Substitutions in a minibinder against phosphinothricin N-acetyltransferase

The target is bacterial phosphinothricin N-acetyltransferase.

Target sequence: MIRIANTGDVVAIARIYNHYVENTAVTFEVNPVSEEEMASRVAECQGSRLPWLVAEDPNGVVGYCYATKWKGRAAYQYSVEASVYVAPSSLGRGWGTRLYKQLLVELRRRDLHAVICGITLPNEASVALHEKLGMVKVAHFKEVGRKFDQWIDVGYWQCLLTD

Starting binder sequence: SELEELKARLEAKKEEAFDKQDKAYELFKENKDKNKKKAKELIEMIFSFLEIIFKLFNQISEVEEKMKQ

The predicted pose of the binder on its target:
Amino acid sequence: MIRIANTGDVVAIARIYNHYVENTAVTFEVNPVSEEEMASRVAECQGSRLPWLVAEDPNGVVGYCYATKWKGRAAYQYSVEASVYVAPSSLGRGWGTRLYKQLLVELRRRDLHAVICGITLPNEASVALHEKLGMVKVAHFKEVGRKFDQWIDVGYWQCLLTD
Amino acid sequence: SELEELKARLEAKKEEAFDKQDKAYELFKENKDKNKKKAKELIEMIFSFLEIIFKLFNQISEVEEKMKQ
Repeated sequence: MIRIANTGDVVAIARIYNHYVENTAVTFEVNPVSEEEMASRVAECQGSRLPWLVAEDPNGVVGYCYATKWKGRAAYQYSVEASVYVAPSSLGRGWGTRLYKQLLVELRRRDLHAVICGITLPNEASVALHEKLGMVKVAHFKEVGRKFDQWIDVGYWQCLLTD
Repeated sequence: SELEELKARLEAKKEEAFDKQDKAYELFKENKDKNKKKAKELIEMIFSFLEIIFKLFNQISEVEEKMKQ
């Protein structure tokens, strides 16, 4: 089931995110985020009129997605950056696709226009997910991040909500 | 028509709920580093307004589908 996040979801959201913070380069954050800070981030997203969704199975929250403003200048107000995270034990079960599809529905409801996603590379699974959803690679920045003593590229994928 | 008037009323209620959420969010930004108890209360308010907004989006979608029929 995909639904809007509530305050009870924050513990699970933080746990999923902090797995990726500590063990992967898919996020460039290096220190785990407290539950208090994660609650603040979810509230900031929703208070900016942007969606934060969770995926839930009978055992609890297994993933989440959200959008943030892409840039601060007024002309960018219809453009967002989107992010999706799935709990490692629930990977490969279509949760990423379901989350992203519903996120795009919610973004259309808010009259948003452009959706931009940064992917740290290499990441064949994430690239496949984004391209399956009709997103197109539009930029590649070489060695813009550093984590685990390695220089890391970021690619950007984009779609337009023109329907 | 009755459907157009209903949609307009639902859209107005949705914007009203968004405006209340905006105000709660402005207060949250003012308090988040100064008063943690108040900030937590404001987070709950933001989530409660989101529930209202989500219900209104669904109701508007239902009216829009009827207008296509």

All structures and binding effects here are computed, and would need experiments to confirm them.

Variant 1. Once p.Tyr25Ala is in the binder sequence, predicted affinity is higher. Tyr25, on the binder's first helix, lies against target Glu44 and Gly47. Alanine keeps the Gly47 contact, and binder Phe28 now reaches Glu44. Glycine has no side chain, so a small residue opposite it may let the backbones settle together. This variant becomes the current lead.

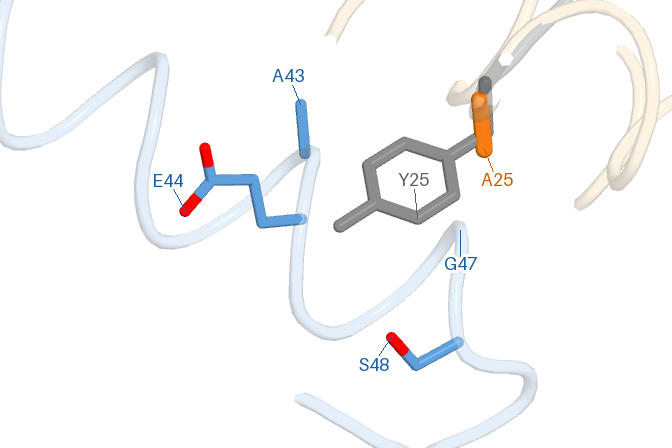
The p.Tyr25Ala site, with the old side chain in gray, the new one in orange, and target Ala43, Glu44, Gly47 and Ser48 in blue. Here and below, any dashes link polar atoms that lie close in one sampled model; only those that persist from model to model count as bonds in the text.

Variant 2. Think of p.Phe18Leu as a large downgrade to predicted binding. Phe18, on the first helix, rests against target Arg49, whereas the leucine variant cannot be placed reliably on the target. A flat aromatic ring probably supports arginine better than a branched aliphatic chain does. Phe18 stays.

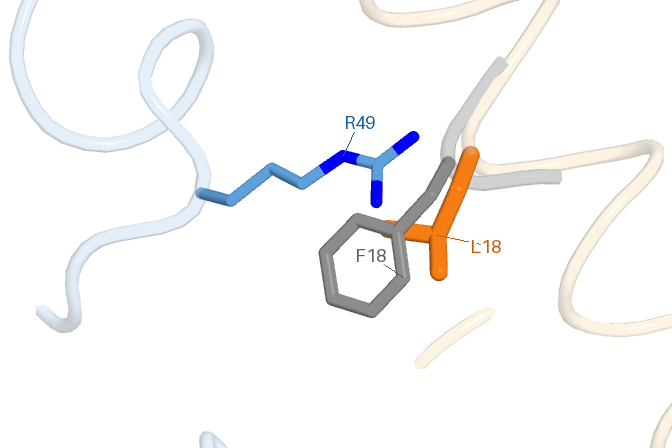
The p.Phe18Leu site beside target Arg49.

Variant 3. The binder bearing p.Phe28Arg is predicted to engage the target far less tightly than the current lead does. Phe28 covers target Ser40 and Glu44 from the first helix, and with arginine no dependable binding mode emerges. Arginine could in principle pair with Glu44, but a ring lying across this helical surface seems to matter more. The substitution is dropped.

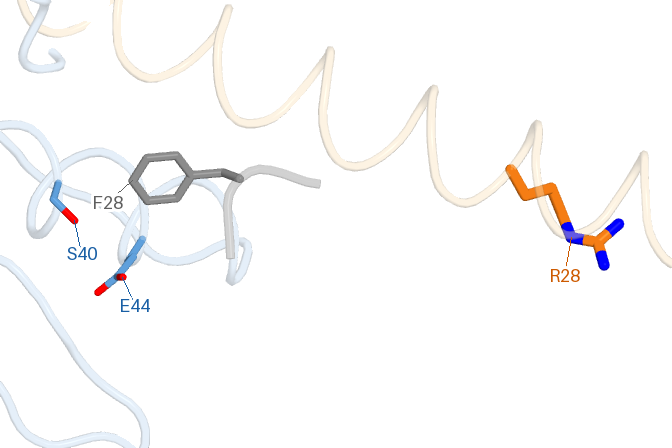
The p.Phe28Arg variant laid onto the earlier design's pose, with target Ser40 and Glu44.

Variant 4. Modelled binding to the target under p.Lys32Ile is severely impaired. Lys32, on the first helix, forms a salt bridge with target Glu44. Isoleucine cannot do so, and the binder's placement becomes uncertain. The cost may come from the lost charge or from a hydrophobic group in a polar spot, so the bridge itself need not be essential. Lys32 stays.

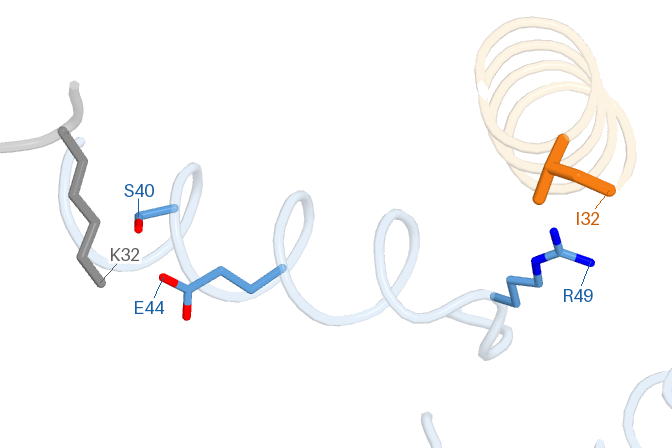
The p.Lys32Ile variant laid onto the earlier design's pose, with target Ser40, Glu44 and Arg49.

Variant 5. Predicted affinity for the target after p.Ala25Lys: sharply reduced. Binder Ala25 sits against target Gly47, and with lysine there is no well-defined complex. Size alone is an incomplete explanation, since the starting tyrosine fits. Confining a charge against the target's backbone is a plausible further cost. Ala25 is retained.

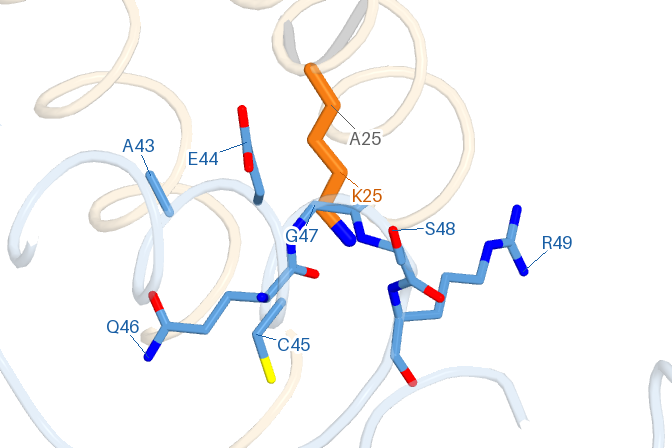
The p.Ala25Lys variant laid onto the earlier design's pose, with target Ala43 through Arg49.

Variant 6. Under p.Asp22Ile, the interface with the target is expected to become much weaker. Asp22, on the first helix, forms a salt bridge with target Arg49, as do binder Glu15 and Asp19. The isoleucine variant has no trustworthy docked arrangement, which suggests that the neighboring acids cannot make up for this change. Asp22 stays.

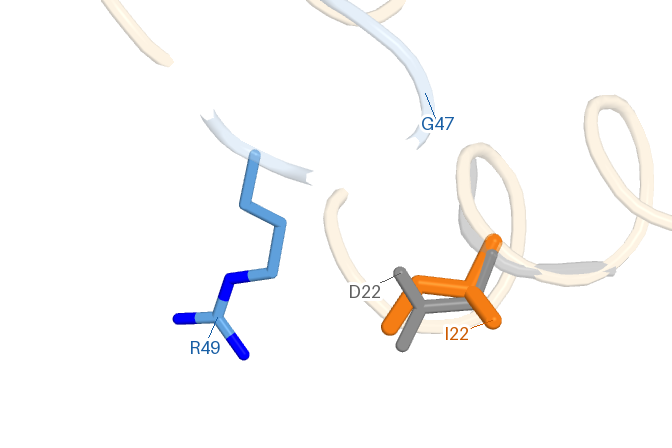
The p.Asp22Ile site with target Gly47 and Arg49.

Variant 7. Once p.Ala25Asn is in the sequence, computed affinity is far lower. Alanine's fit against target Gly47 gives way to an unresolved binding mode. Asparagine is uncharged, but its amide needs hydrogen-bond partners that this close approach may not supply. The current lead keeps alanine.

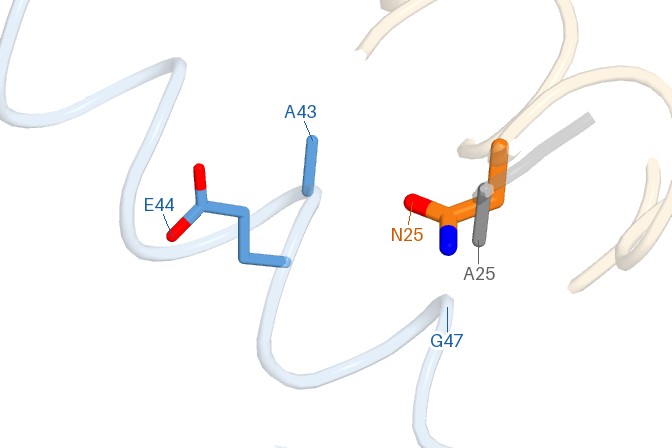
The p.Ala25Asn site with target Ala43, Glu44 and Gly47.

Variant 8. Think of p.Ile46Met as a major downgrade to modelled binding. Ile46, on the binder's second helix, touches target Ala43 and Gln46, while methionine keeps only Ala43. Binder Phe28 gains contact with Ala43, but binder Gln21 leaves target Gly47. The longer, more flexible chain may disturb how both helices sit. Ile46 stays.

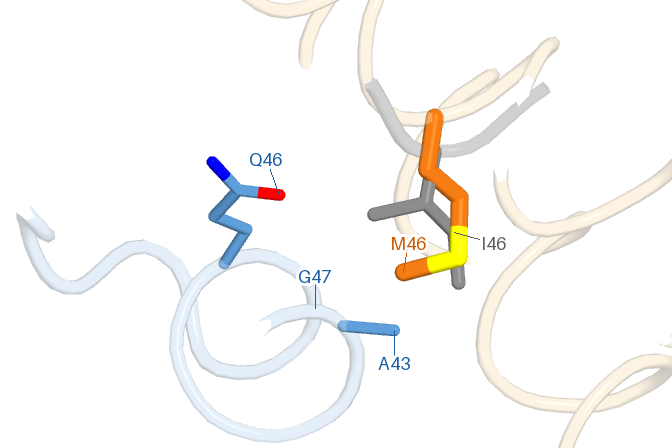
The p.Ile46Met site with target Ala43, Gln46 and Gly47.

Variant 9. The binder bearing p.Ile43Val is predicted to engage the target less tightly than the current lead does. Ile43, on the second helix, spans target Ala39 and Ala43, and the shorter valine reaches only Ala43. It probably fills the space over these small side chains less well. Ile43 is retained.

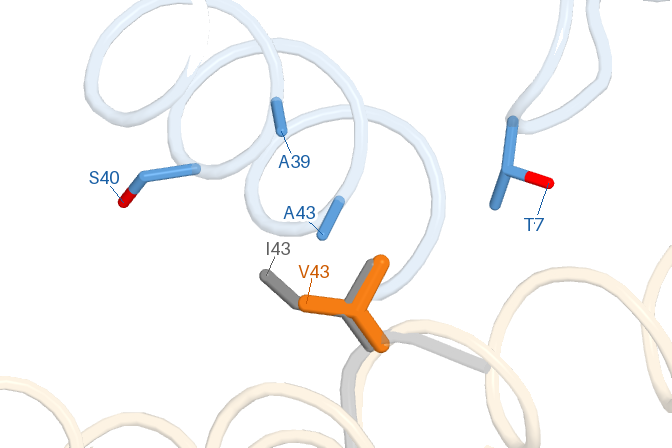
The p.Ile43Val site with target Thr7, Ala39, Ser40 and Ala43.

Variant 10. Predicted binding to the target under p.Phe47Tyr is improved. Phe47, on the second helix, contacts target Ala5, Asn6, Thr7, Val42 and Gln46, whereas tyrosine lies along Ile4, Ala5 and Asn6. Target Ala43 also gains binder Phe28 and loses binder Ile46. A hydroxyl may suit this partly polar patch, though the contacts do not clearly explain the gain. This variant becomes the current lead.

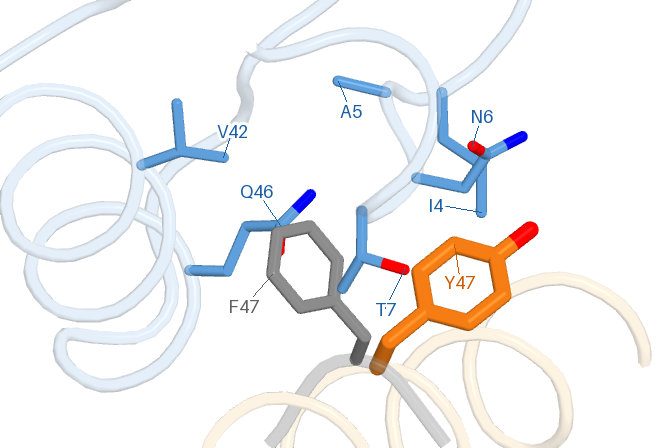
The p.Phe47Tyr site with target Ile4 through Thr7, Val42 and Gln46.

Variant 11. Computed affinity for the target after p.Phe28Trp + p.Leu50Ser: improved. Tryptophan covers the same target residues as phenylalanine, Ser40, Ala43 and Glu44, with a broader ring. On the second helix, Ser50 keeps leucine's contact with target Gln46 but gives up Ile4. Binder Ile46 regains target Ala43, and binder Tyr47 reaches target Val10 and hydrogen-bonds to the backbone of Ala39.

Binder Lys32 and Lys36 lose their salt bridges to target Glu44 and Glu36, respectively. Better seating of the second helix may outweigh those losses, but neither substitution can be credited alone. Both enter the current lead.

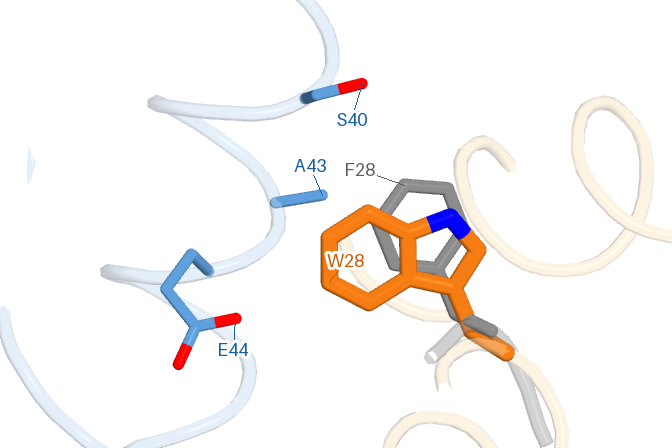
The p.Phe28Trp site with target Ser40, Ala43 and Glu44.

Variant 12. Under p.Ile43Leu + p.Phe57Arg, the interface is predicted to become much weaker. Leu43 keeps target Ala43 and adds Ala39. Farther along the second helix, Phe57 lies against target Arg109 and Arg110. Its replacement forms a salt bridge with target Glu106, but leaves Arg110 and brings a positive charge close to Arg109. Binder Asn58 loses its hydrogen bond to Arg109, and binder Phe54 leaves target Arg3. Charge repulsion is a plausible cause, although the leucine may contribute. Neither substitution is kept.

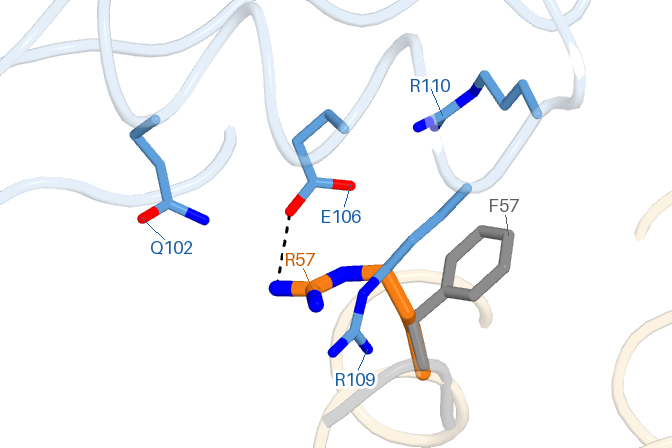
The p.Phe57Arg site with target Gln102, Glu106, Arg109 and Arg110.

Variant 13. Think of p.Glu15Ala + p.Lys29Arg as roughly neutral for predicted binding. On the first helix, Ala15 gives up the salt bridge to target Arg49 and makes no lasting contact. Arg29 keeps lysine's bridge to target Glu44 and adds a hydrogen bond to Ser48, while binder Lys36 pairs with target Glu36 again. The gains may offset the loss, or all may be minor. The current lead stands.

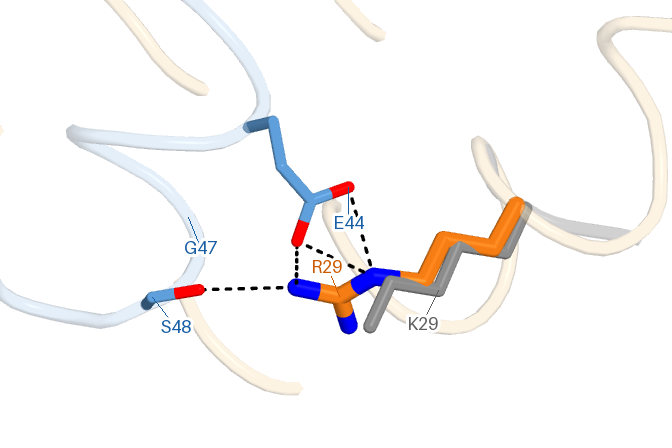
The p.Lys29Arg site with target Glu44, Gly47 and Ser48.

Variant 14. The binder bearing p.Trp28Phe + p.Glu51Asn is expected to engage the target about as tightly as the current lead does. Phe28 keeps target Ser40 but loses Ala43 and Glu44. On the second helix, Asn51 only grazes target Ile4, against which Glu51 rests. Binder Lys32 recovers its bridge to Glu44, binder Ile43 reaches target Ala39, and binder Phe54 leaves target Arg3. Either aromatic ring appears workable at binder position 28, perhaps because nearby contacts adjust. The pair is not carried forward.

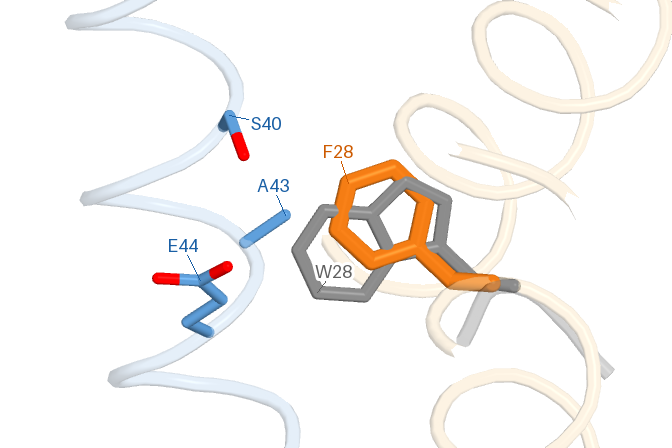
The p.Trp28Phe site with target Ser40, Ala43 and Glu44.

Variant 15. Modelled binding under p.Phe18Tyr + p.Tyr47Met is essentially preserved. Tyr18 keeps a ring against target Arg49, consistent with an aromatic preference there. Met47 retains target Asn6, Thr7 and Val42, loses Val10 and Ala43, and touches Ala39 without tyrosine's backbone hydrogen bond. Binder Ile43 also reaches Ala39. In this combination, nonpolar contact seems able to stand in for that bond. The current lead is unchanged.

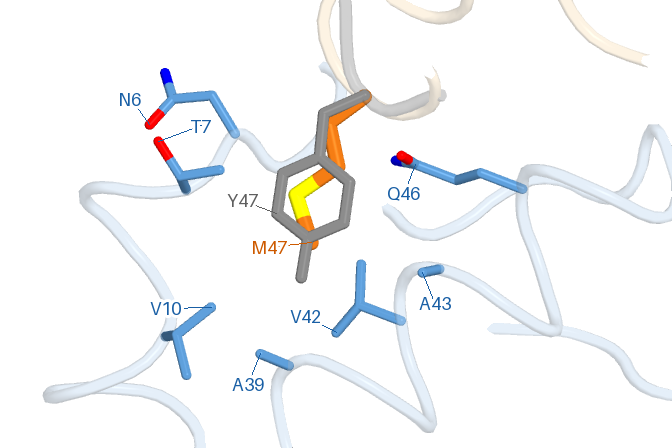
The p.Tyr47Met site with target Asn6, Thr7, Val10, Ala39, Val42, Ala43 and Gln46.

Variant 16. Predicted affinity for the target after p.Phe54Ile: about the same. Phe54, on the second helix, contacts target Arg3, Ile4 and Glu106, and isoleucine retains Ile4 and Glu106. Hydrophobic bulk appears sufficient here, without the ring or the Arg3 contact. Phe54 stays.

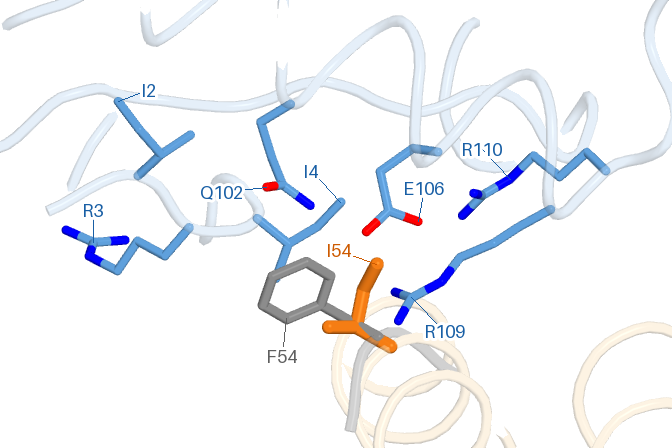
The p.Phe54Ile site with target residues including Arg3, Ile4 and Glu106.

The best design overall is variant 11, carrying p.Tyr25Ala + p.Phe28Trp + p.Phe47Tyr + p.Leu50Ser. Its predicted binding is far better than that of the starting binder, and its interface is modelled with confidence.

Final binder sequence: SELEELKARLEAKKEEAFDKQDKAAELWKENKDKNKKKAKELIEMIYSFSEIIFKLFNQISEVEEKMKQ

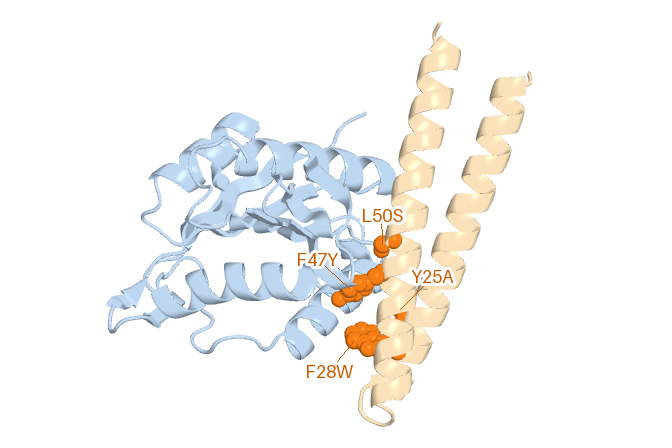
The whole final complex, with the target in pale blue, the binder in pale orange, and the side chains that differ from the start as orange spheres.

On the binder's first helix, the predictions favor an aromatic ring at position 18 and aspartate at 22, both meeting target Arg49. Binder Asp19 and Glu15 also pair with that arginine, although Glu15 is dispensable when Arg29 is present. Alanine is favored at 25, opposite target Gly47, with tryptophan or phenylalanine at 28 and positive side chains at 29 and 32 near target Glu44.

On the second helix, they favor isoleucine at 43 and 46 over target Ala43, and tyrosine at 47, where methionine also serves alongside Tyr18. Serine at 50 is favored as introduced with Trp28. Position 54 accepts phenylalanine or isoleucine against target Ile4, while binder Phe57 covers target Arg109 and Arg110, and binder Asn58 and Ser61 hydrogen-bond to Arg109.

The predictions argue against leucine at 18, isoleucine at 22 or 32, lysine or asparagine at 25, arginine at 28, valine at 43 and methionine at 46. They also disfavor arginine at 57 beside the target's own arginines, at least in combination with leucine at 43.